# Fitting a minibinder to a response regulator receiver domain

A cysteine on a helix sits in the middle of this binding site, with an isoleucine and a leucine nearby and acidic side chains around them. The target is a response regulator receiver domain-containing protein from Desulfobaculum, and the binder is a helical miniprotein of 86 residues. All structures and binding effects described here come from prediction, with no laboratory measurement behind them.

Target sequence: MHVLLVEDECITRECARLSLQDHGYTVTAVPNGHEAVELAKKSPWNIDVVFMDLQMPIMDGREAAKQLKNIPAAQDTPIVAVSACDTCDSQNCTQNGFAYCLAKPYNVLDLLRKLKEVFPSTHS

Starting binder: SREAERLYRDFLKALDDAIDYLVRTVRSDAQFRTLQRAVRRVFEETAREVRREAKDRREARRLIRGMRFYYRLYMRELARIWRAMQ

Predicted structure:
């Protein structure tokens, strides 16, 4: 399973990547939504799920998610909105156009539980 | 060069961010070891970029020496803080 992490904070991005890799995931990590969209436009898209940080200093995470939904290769890829705990619930997530959300701060167990929620029929 | 100096400043910011990450997010020894690995990899990757972007080898050596000094200082500080959090 291949995860795309979109997170502008270097240490947070690297820690999440290493944590997922330690649990057998293939991980692509990019620092912003523009690079996530460019990946979908210019490379074979082999991403199974996107974690999109919405707390980046610019509002490009929401815009990047909208653009991904308009790119045929990426339009069916589930996107998990990553945001502060006080704005991350199912009602707020749905109102912002996201089927899934993950509160910050998160640890590796939170990441794994969310992946199980997104892909409930996986065998490992 | 301007780009090599930017990489140096970005690395120092990443070290400060590592302290913030430790305090906000790390709750287990396994998570602490992952943070240490992350900081080491950021240092190594940034050093490679500095070598590519520096004007000459003298500039690269100077910037990397400074980066290594703060890397070692911050790695000790992270360990000290983690022990205090136990």
């Amino acid at each position: 399973m291949h995860v795309l992490l979109v997170e502008d904070e270097c240490i947070t991005r690297e820690c999440a990547r290493l944590s997922l890799q330690d649990h057998g995931y293939t991980v692509t990590a990019v620092p912003n939504g523009h690079e996530a969209v460019e990946l979908a436009k210019k490379s074979p898209w082999n991403i199974d799920v996107v974690f999109m940080d919405l707390q980046m200093p610019i509002m490009d995470g929401r815009e990047a998610a909208k653009q991904l939904k308009n790119i045929p290769a990426a339009q069916d890829t589930p996107i998990v909105a990553v945001s502060a705990c006080d704005t991350c619930d199912s009602q707020n997530c749905t109102q912002n156009g996201f089927a899934y959300c993950l509160a910050k701060p998160y640890n590796v167990l939170d990441l794994l539980r969310k992946l199980k929620e997104v892909f409930p029929s996986t065998h490992s | 060069s301007r780009e090599a100096e930017r990489l140096y400043r970005d690395f120092l910011k990443a070290l400060d961010d590592a302290i913030d990450y430790l305090v906000r997010t790390v709750r287990s020894d396994a998570q602490f070891r992952t943070l240490q690995r992350a900081v080491r990899r950021v240092f190594e990757e940034t050093a490679r970029e500095v070598r590519r972007e520096a004007k000459d080898r003298r500039e690269a050596r100077r910037l990397i020496r400074g980066m290594r000094f703060y890397y070692r200082l911050y790695m000790r500080e992270l360990a000290r803080i983690w022990r205090a959090m136990q």

The binder's first helix lays D17, A18 and Y21 against target E9, I11, T12 and C15. Its second helix surrounds that same C15 with T34, L35 and A38, while binder R37 and R41 form salt bridges to target D22 and E14. Each round changes the parent sequence, meaning the best design so far, and is compared with it. All changes are in the binder.

## 1. What do two histidines do on the second helix?

With R37H and V42H, the modelled interaction gets much weaker, and the binder has no reliable position on the target. In the parent, R37 pairs with target D22, and V42 rests against target C10 and E14. Histidine is shorter than arginine and usually uncharged, yet larger and more polar than valine, so either change could be responsible. Neither is kept.

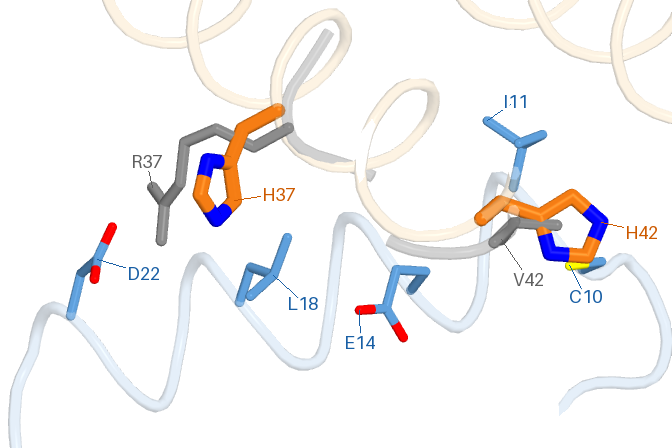
R37H and V42H near target C10, I11, E14, L18 and D22, with old side chains in gray, new ones in orange and target residues in blue. Here and below, any dashes link polar atoms that lie close in one sampled model; a bond that most other predictions lack is treated as absent in the text.

## 2. How does tyrosine fare at position 38?

A38Y is predicted to impair binding severely and is discarded. Alanine's methyl group lies against target E14 and C15, whereas the tyrosine variant yields no trustworthy complex. The helices probably approach too closely here to admit a ring.

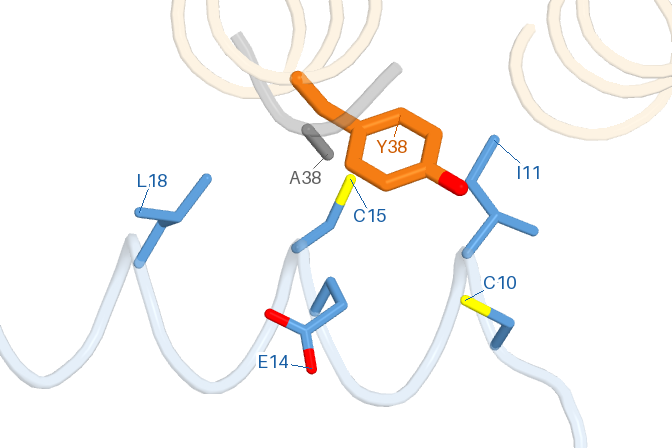
A38Y with target C10, I11, E14, C15 and L18.

## 3. What if two alanines grow longer?

For A18L with A38M, the predicted effect is strongly negative. The parent's A18 touches target I11, and A38 touches target E14 and C15, but the variant cannot be placed with confidence. Even flexible methionine may crowd position 38, although the leucine could share the blame. Both alanines stay.

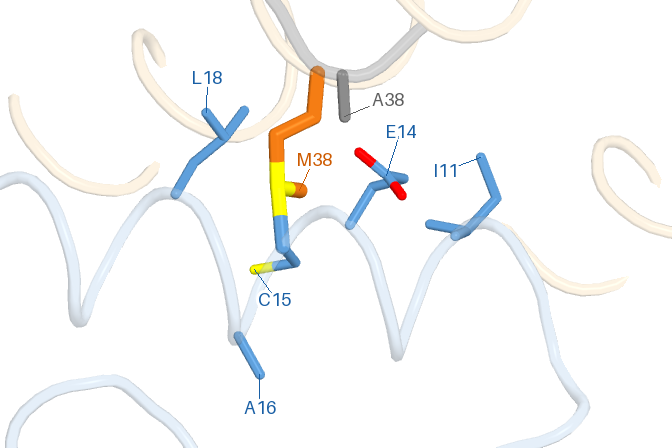
A38M with target I11, E14, C15, A16 and L18.

## 4. How do a larger ring and an acid combine?

Y21W and A38E make the modelled interaction far weaker, leaving its geometry uncertain. Y21 normally covers target I11, T12 and C15, and tryptophan may not fit the same space. Glutamate at 38 would add both bulk and a negative charge beside target E14. The pair is dropped with its separate effects unresolved.

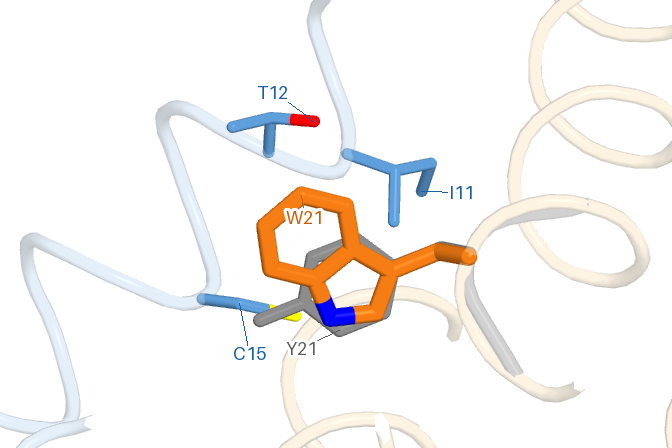
Y21W beside target I11, T12 and C15, with the variant laid onto the earlier design's pose.

## 5. Does one methyl group matter at position 34?

T34S has a large negative predicted effect, so threonine remains. T34 sits against target C15, and with serine no dependable binding arrangement emerges. Serine keeps the hydroxyl but lacks the methyl, which suggests that this small nonpolar contact matters, though it hardly explains so steep a drop.

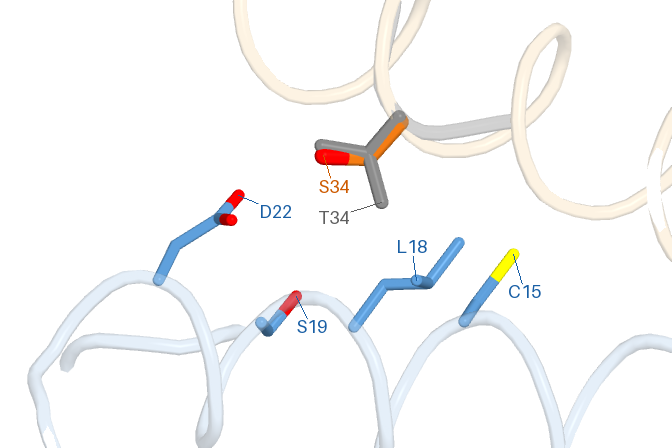
T34S with target C15, L18, S19 and D22.

## 6. What happens with alanine at 21 and leucine at 24?

Together, Y21A and R24L leave predicted binding about the same. Alanine gives up the tyrosine's contacts with target T12 and C15 and only grazes I11. Meanwhile, leucine settles against target P105, which arginine merely brushed. Binder T25 also gains contact with target P105 and Y106, plus a backbone hydrogen bond to N107.

Gains along this target loop may offset losses on the target helix. The parent sequence stands.

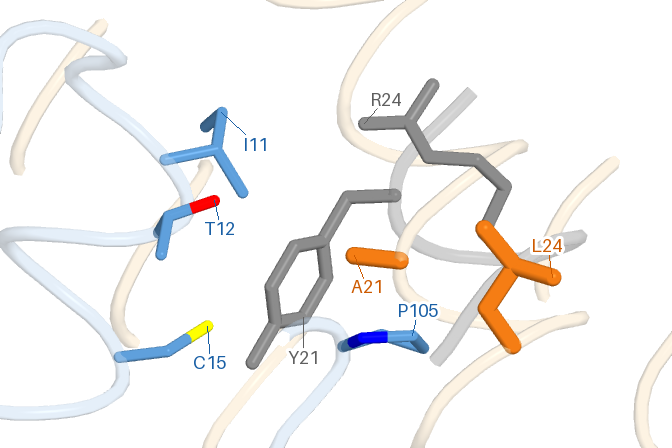
Y21A and R24L with target I11, T12, C15 and P105.

## 7. How does phenylalanine compare with leucine at 35?

The predicted effect of L35F is essentially neutral. The ring keeps leucine's contact with target C15 and also reaches I11. Elsewhere, binder T34 meets target L18, and R41 nestles against target E14. There appears to be room for a somewhat larger hydrophobic group, but the extra contacts bring no clear advantage and the change is not adopted.

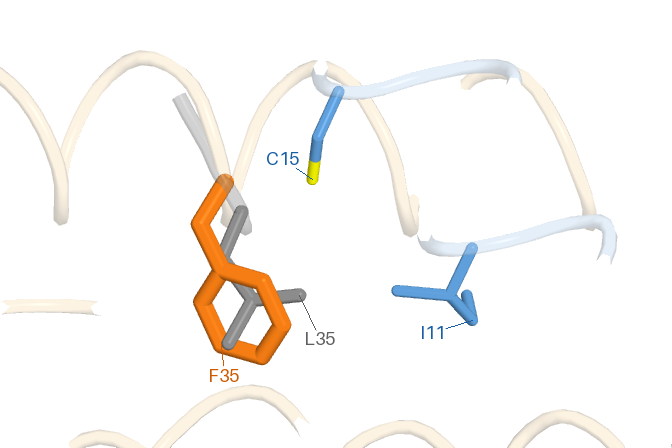
L35F with target I11 and C15.

## 8. What about leucine at 18 and methionine at 35?

A18L with L35M is predicted to impair binding, and both are set aside. The new residues keep the old partners, target I11 for position 18 and C15 for position 35. However, binder Y21 loses I11, while R24 and T25 gain contact with the target loop around P105. A larger residue at 18 may nudge the first helix aside, but methionine's part cannot be separated out.

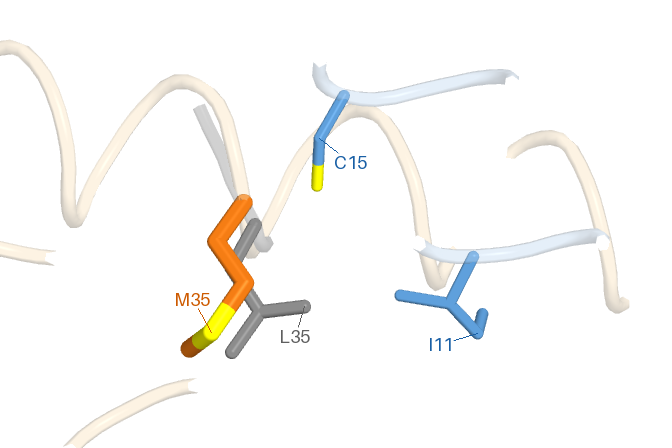
L35M with target I11 and C15.

## 9. What do aromatic rings do at 35 and 37?

The modelled interaction gets much weaker with L35W and R37Y, and no convincing complex forms. Tyrosine cannot reproduce R37's salt bridge to target D22. Tryptophan, replacing the leucine against target C15, may exceed the space that accommodated phenylalanine. Either could contribute, and neither carries forward.

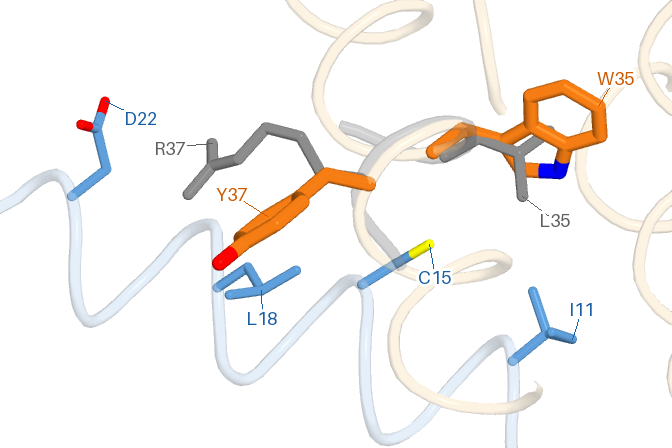
L35W and R37Y with target I11, C15, L18 and D22.

## 10. How does lysine compare with arginine at 41?

R41K makes little difference to predicted binding. Arginine bridges to target E14 and touches L18, but also sits near the positive charge of target R17. Lysine lies against E14 and L18 with neither the salt bridge nor that close like-charge approach. Losing an attraction along with a repulsion may roughly balance out. The parent keeps R41.

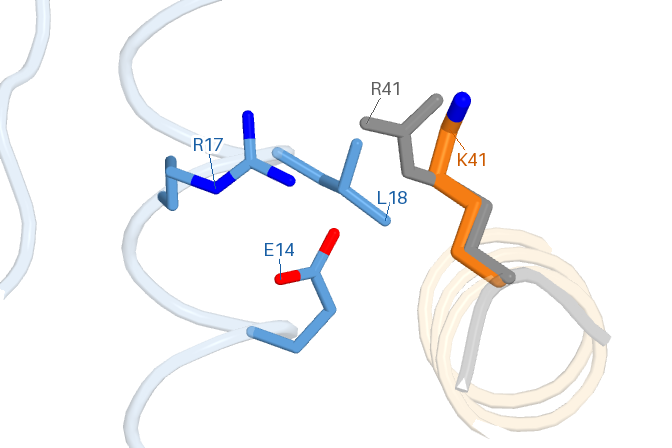
R41K with target E14, R17 and L18.

## 11. What does histidine at 37 do alone?

By itself, R37H has a negative predicted effect and is rejected. Histidine rests on target L18 but loses the salt bridge to D22, suggesting that arginine's reach and charge are useful here. The setback is smaller than in round 1, so V42H probably added to that loss.

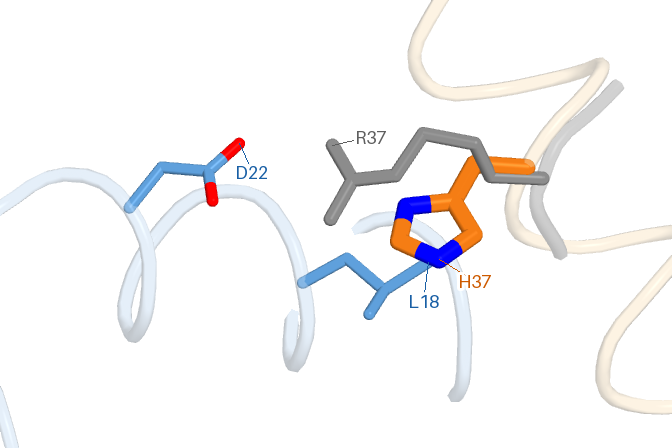
R37H with target L18 and D22.

## 12. How do branched side chains fare at 18 and 21?

A18I and Y21V weaken the modelled interaction. Isoleucine still meets target I11, but valine only skims T12, surrendering tyrosine's contacts with I11 and C15. Binder L35 also loses target C15. New contacts from binder R24, T25 and T34 to target P105, Y106 and L18, respectively, apparently fail to make up for thinner coverage of the central cysteine. The parent is unchanged.

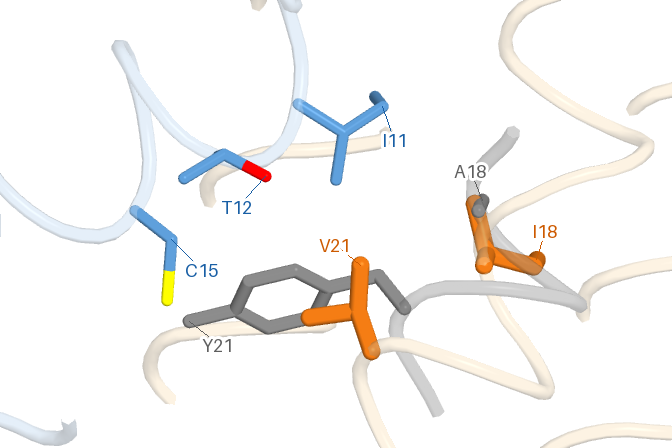
A18I and Y21V with target I11, T12 and C15.

## 13. What does a positive charge do at position 35?

L35K is predicted to impair binding sharply, with no credible placement of the binder. Leucine offers target C15 a nonpolar surface, whereas lysine would bring a charge that is costly to shield from water. Since phenylalanine is tolerated, polarity is a likelier problem than size. Leucine stays.

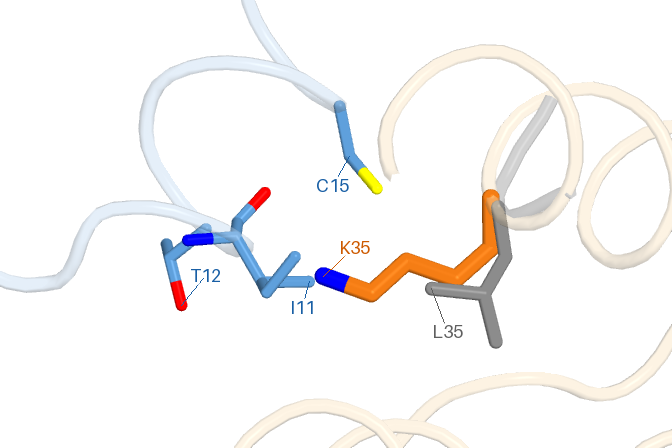
L35K beside target I11, T12 and C15, with the variant laid onto the earlier design's pose.

## 14. What if threonine 25 becomes valine?

T25V is predicted to improve binding and enters the parent sequence. Threonine lightly touches target P105 and Y106, and valine does likewise while also brushing N107. Swapping a hydroxyl for a methyl may suit the nonpolar proline and tyrosine rings, although such faint contacts do not fully explain the gain.

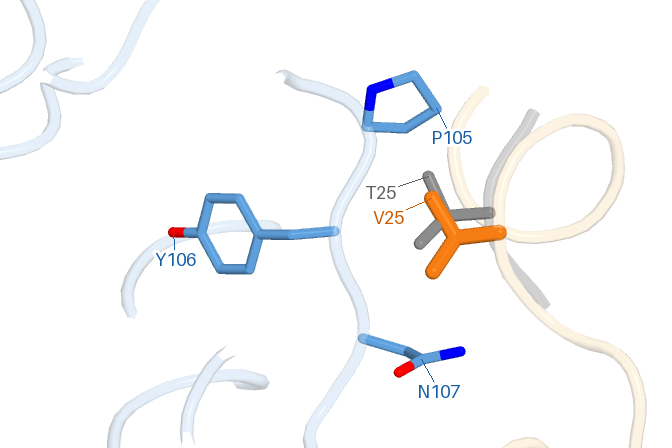
T25V with target P105, Y106 and N107.

## 15. What do glutamate at 24 and methionine at 31 do?

With R24E and Q31M, the modelled interaction gets stronger, and both carry forward. Position 24 remains at the fringe of target P105. Methionine lies firmly against target N107, which glutamine only grazed. Its flexible, nonpolar chain plausibly fits this loop better, but the charge reversal at 24 could also contribute.

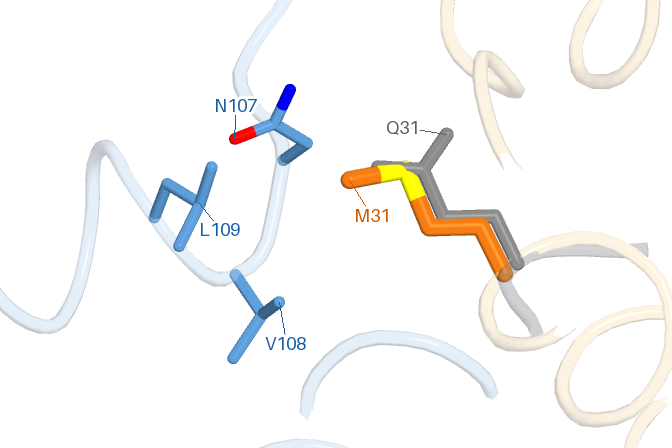
Q31M with target N107, V108 and L109.

## 16. What follows from phenylalanine at 17 and proline at 79?

For D17F and A79P, the predicted effect is positive, and the pair joins the parent. Aspartate held a negative charge close to target E9. Phenylalanine removes that likely repulsion, stays against E9 and extends to target I11. Binder T34 also registers contact with target C15 again.

Position 79, in the third helix, has no consistent target contact before or after. D17F is therefore the easier explanation, though it is never tested alone.

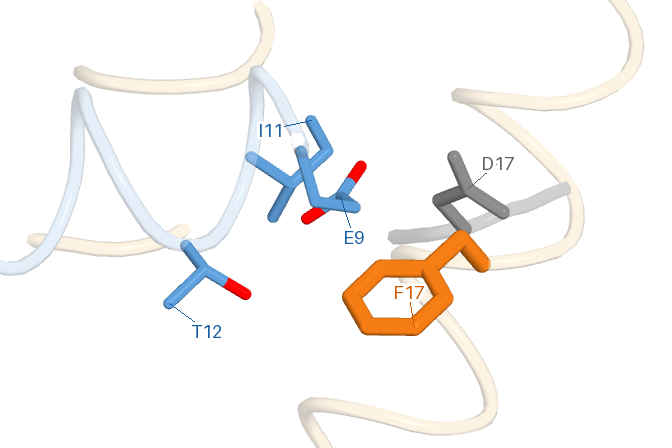
D17F with target E9, I11 and T12.

## 17. How do larger residues fare at 14 and 21?

Combining A14L with Y21W makes the modelled interaction far weaker, and the binder's position becomes uncertain. In the parent, A14 touches target I11, and Y21 spans I11 and C15. Enlarging both may overcrowd the isoleucine. As in round 4, tryptophan arrives with another change, so its own cost is unknown. Neither change is retained.

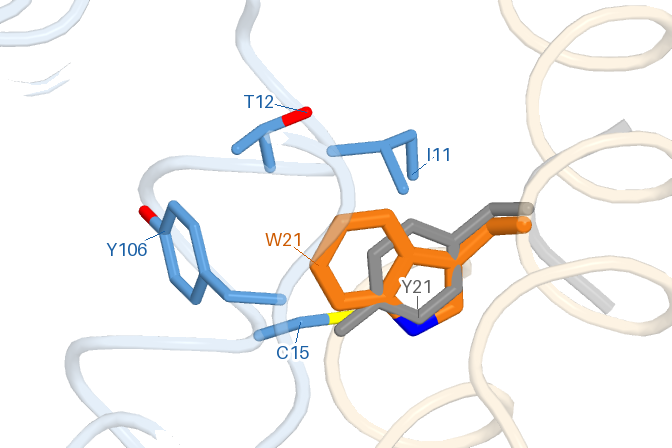
Y21W with target I11, T12, C15 and Y106.

## 18. What do tyrosine at 17 and asparagine at 41 do?

Predicted binding holds roughly steady with F17Y and R41N. Tyrosine preserves the contacts with target E9 and I11 and adds a hydrogen bond to T12. Asparagine replaces the salt bridge to target E14 with a hydrogen bond, loses L18 and removes the like charge near R17. These trades may cancel, and the parent sequence stays as it is.

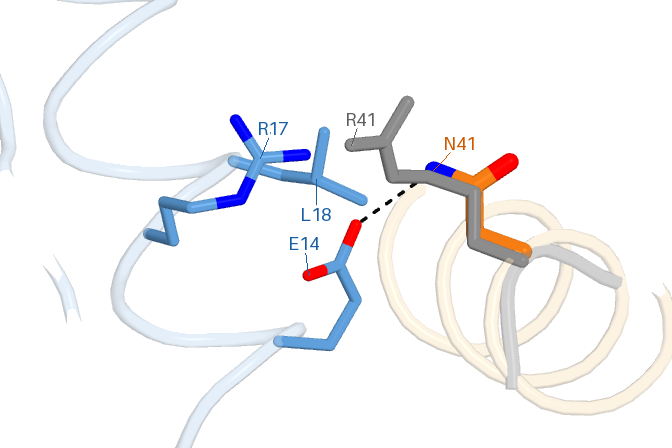
R41N with target E14, R17 and L18.

## What does this target want from a binder?

The best design comes from round 16 and carries D17F, R24E, T25V, Q31M and A79P. It is predicted to bind far better than the starting binder, with a confidently modelled interface.

Final binder: SREAERLYRDFLKALDFAIDYLVEVVRSDAMFRTLQRAVRRVFEETAREVRREAKDRREARRLIRGMRFYYRLYMRELPRIWRAMQ

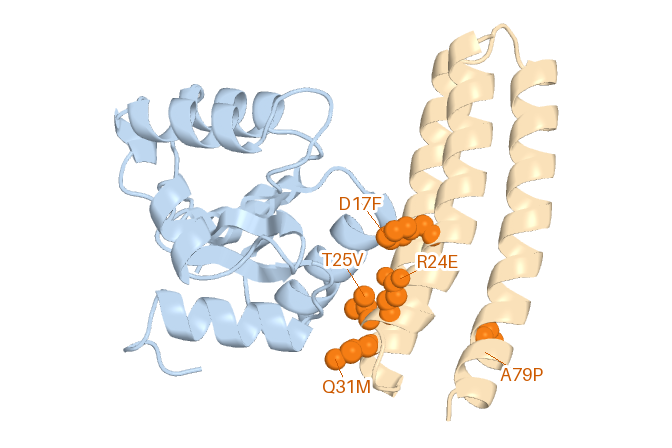
The whole final complex, with the target in pale blue, the binder in pale orange and side chains that differ from the start as orange spheres.

Around target C15, the predictions favor a close, largely nonpolar fit: threonine at binder position 34, leucine or phenylalanine at 35, and alanine at 38. Binder V42 covers neighbouring target C10. Target I11 is enclosed by binder A14, F17, A18 and Y21, with an uncharged ring apparently preferred at 17, beside target E9. Tyrosine remains a sensible choice at 21, although alanine is tolerated alongside R24L.

At the edges, the predictions favor arginine at 37 to reach target D22, while position 41 accepts other polar residues that meet target E14. Toward the target loop, nonpolar side chains look useful: in the final model, binder V25 rests on target N107, and M31 on N107 and L109.

The clearest things to avoid are bulk at 38, a positive charge at 35, serine at 34 and losing the salt bridge from 37. Larger residues at 14, 18 and 42, and tryptophan at 21 or 35, also deserve caution, though they appear only in paired changes predicted to impair binding.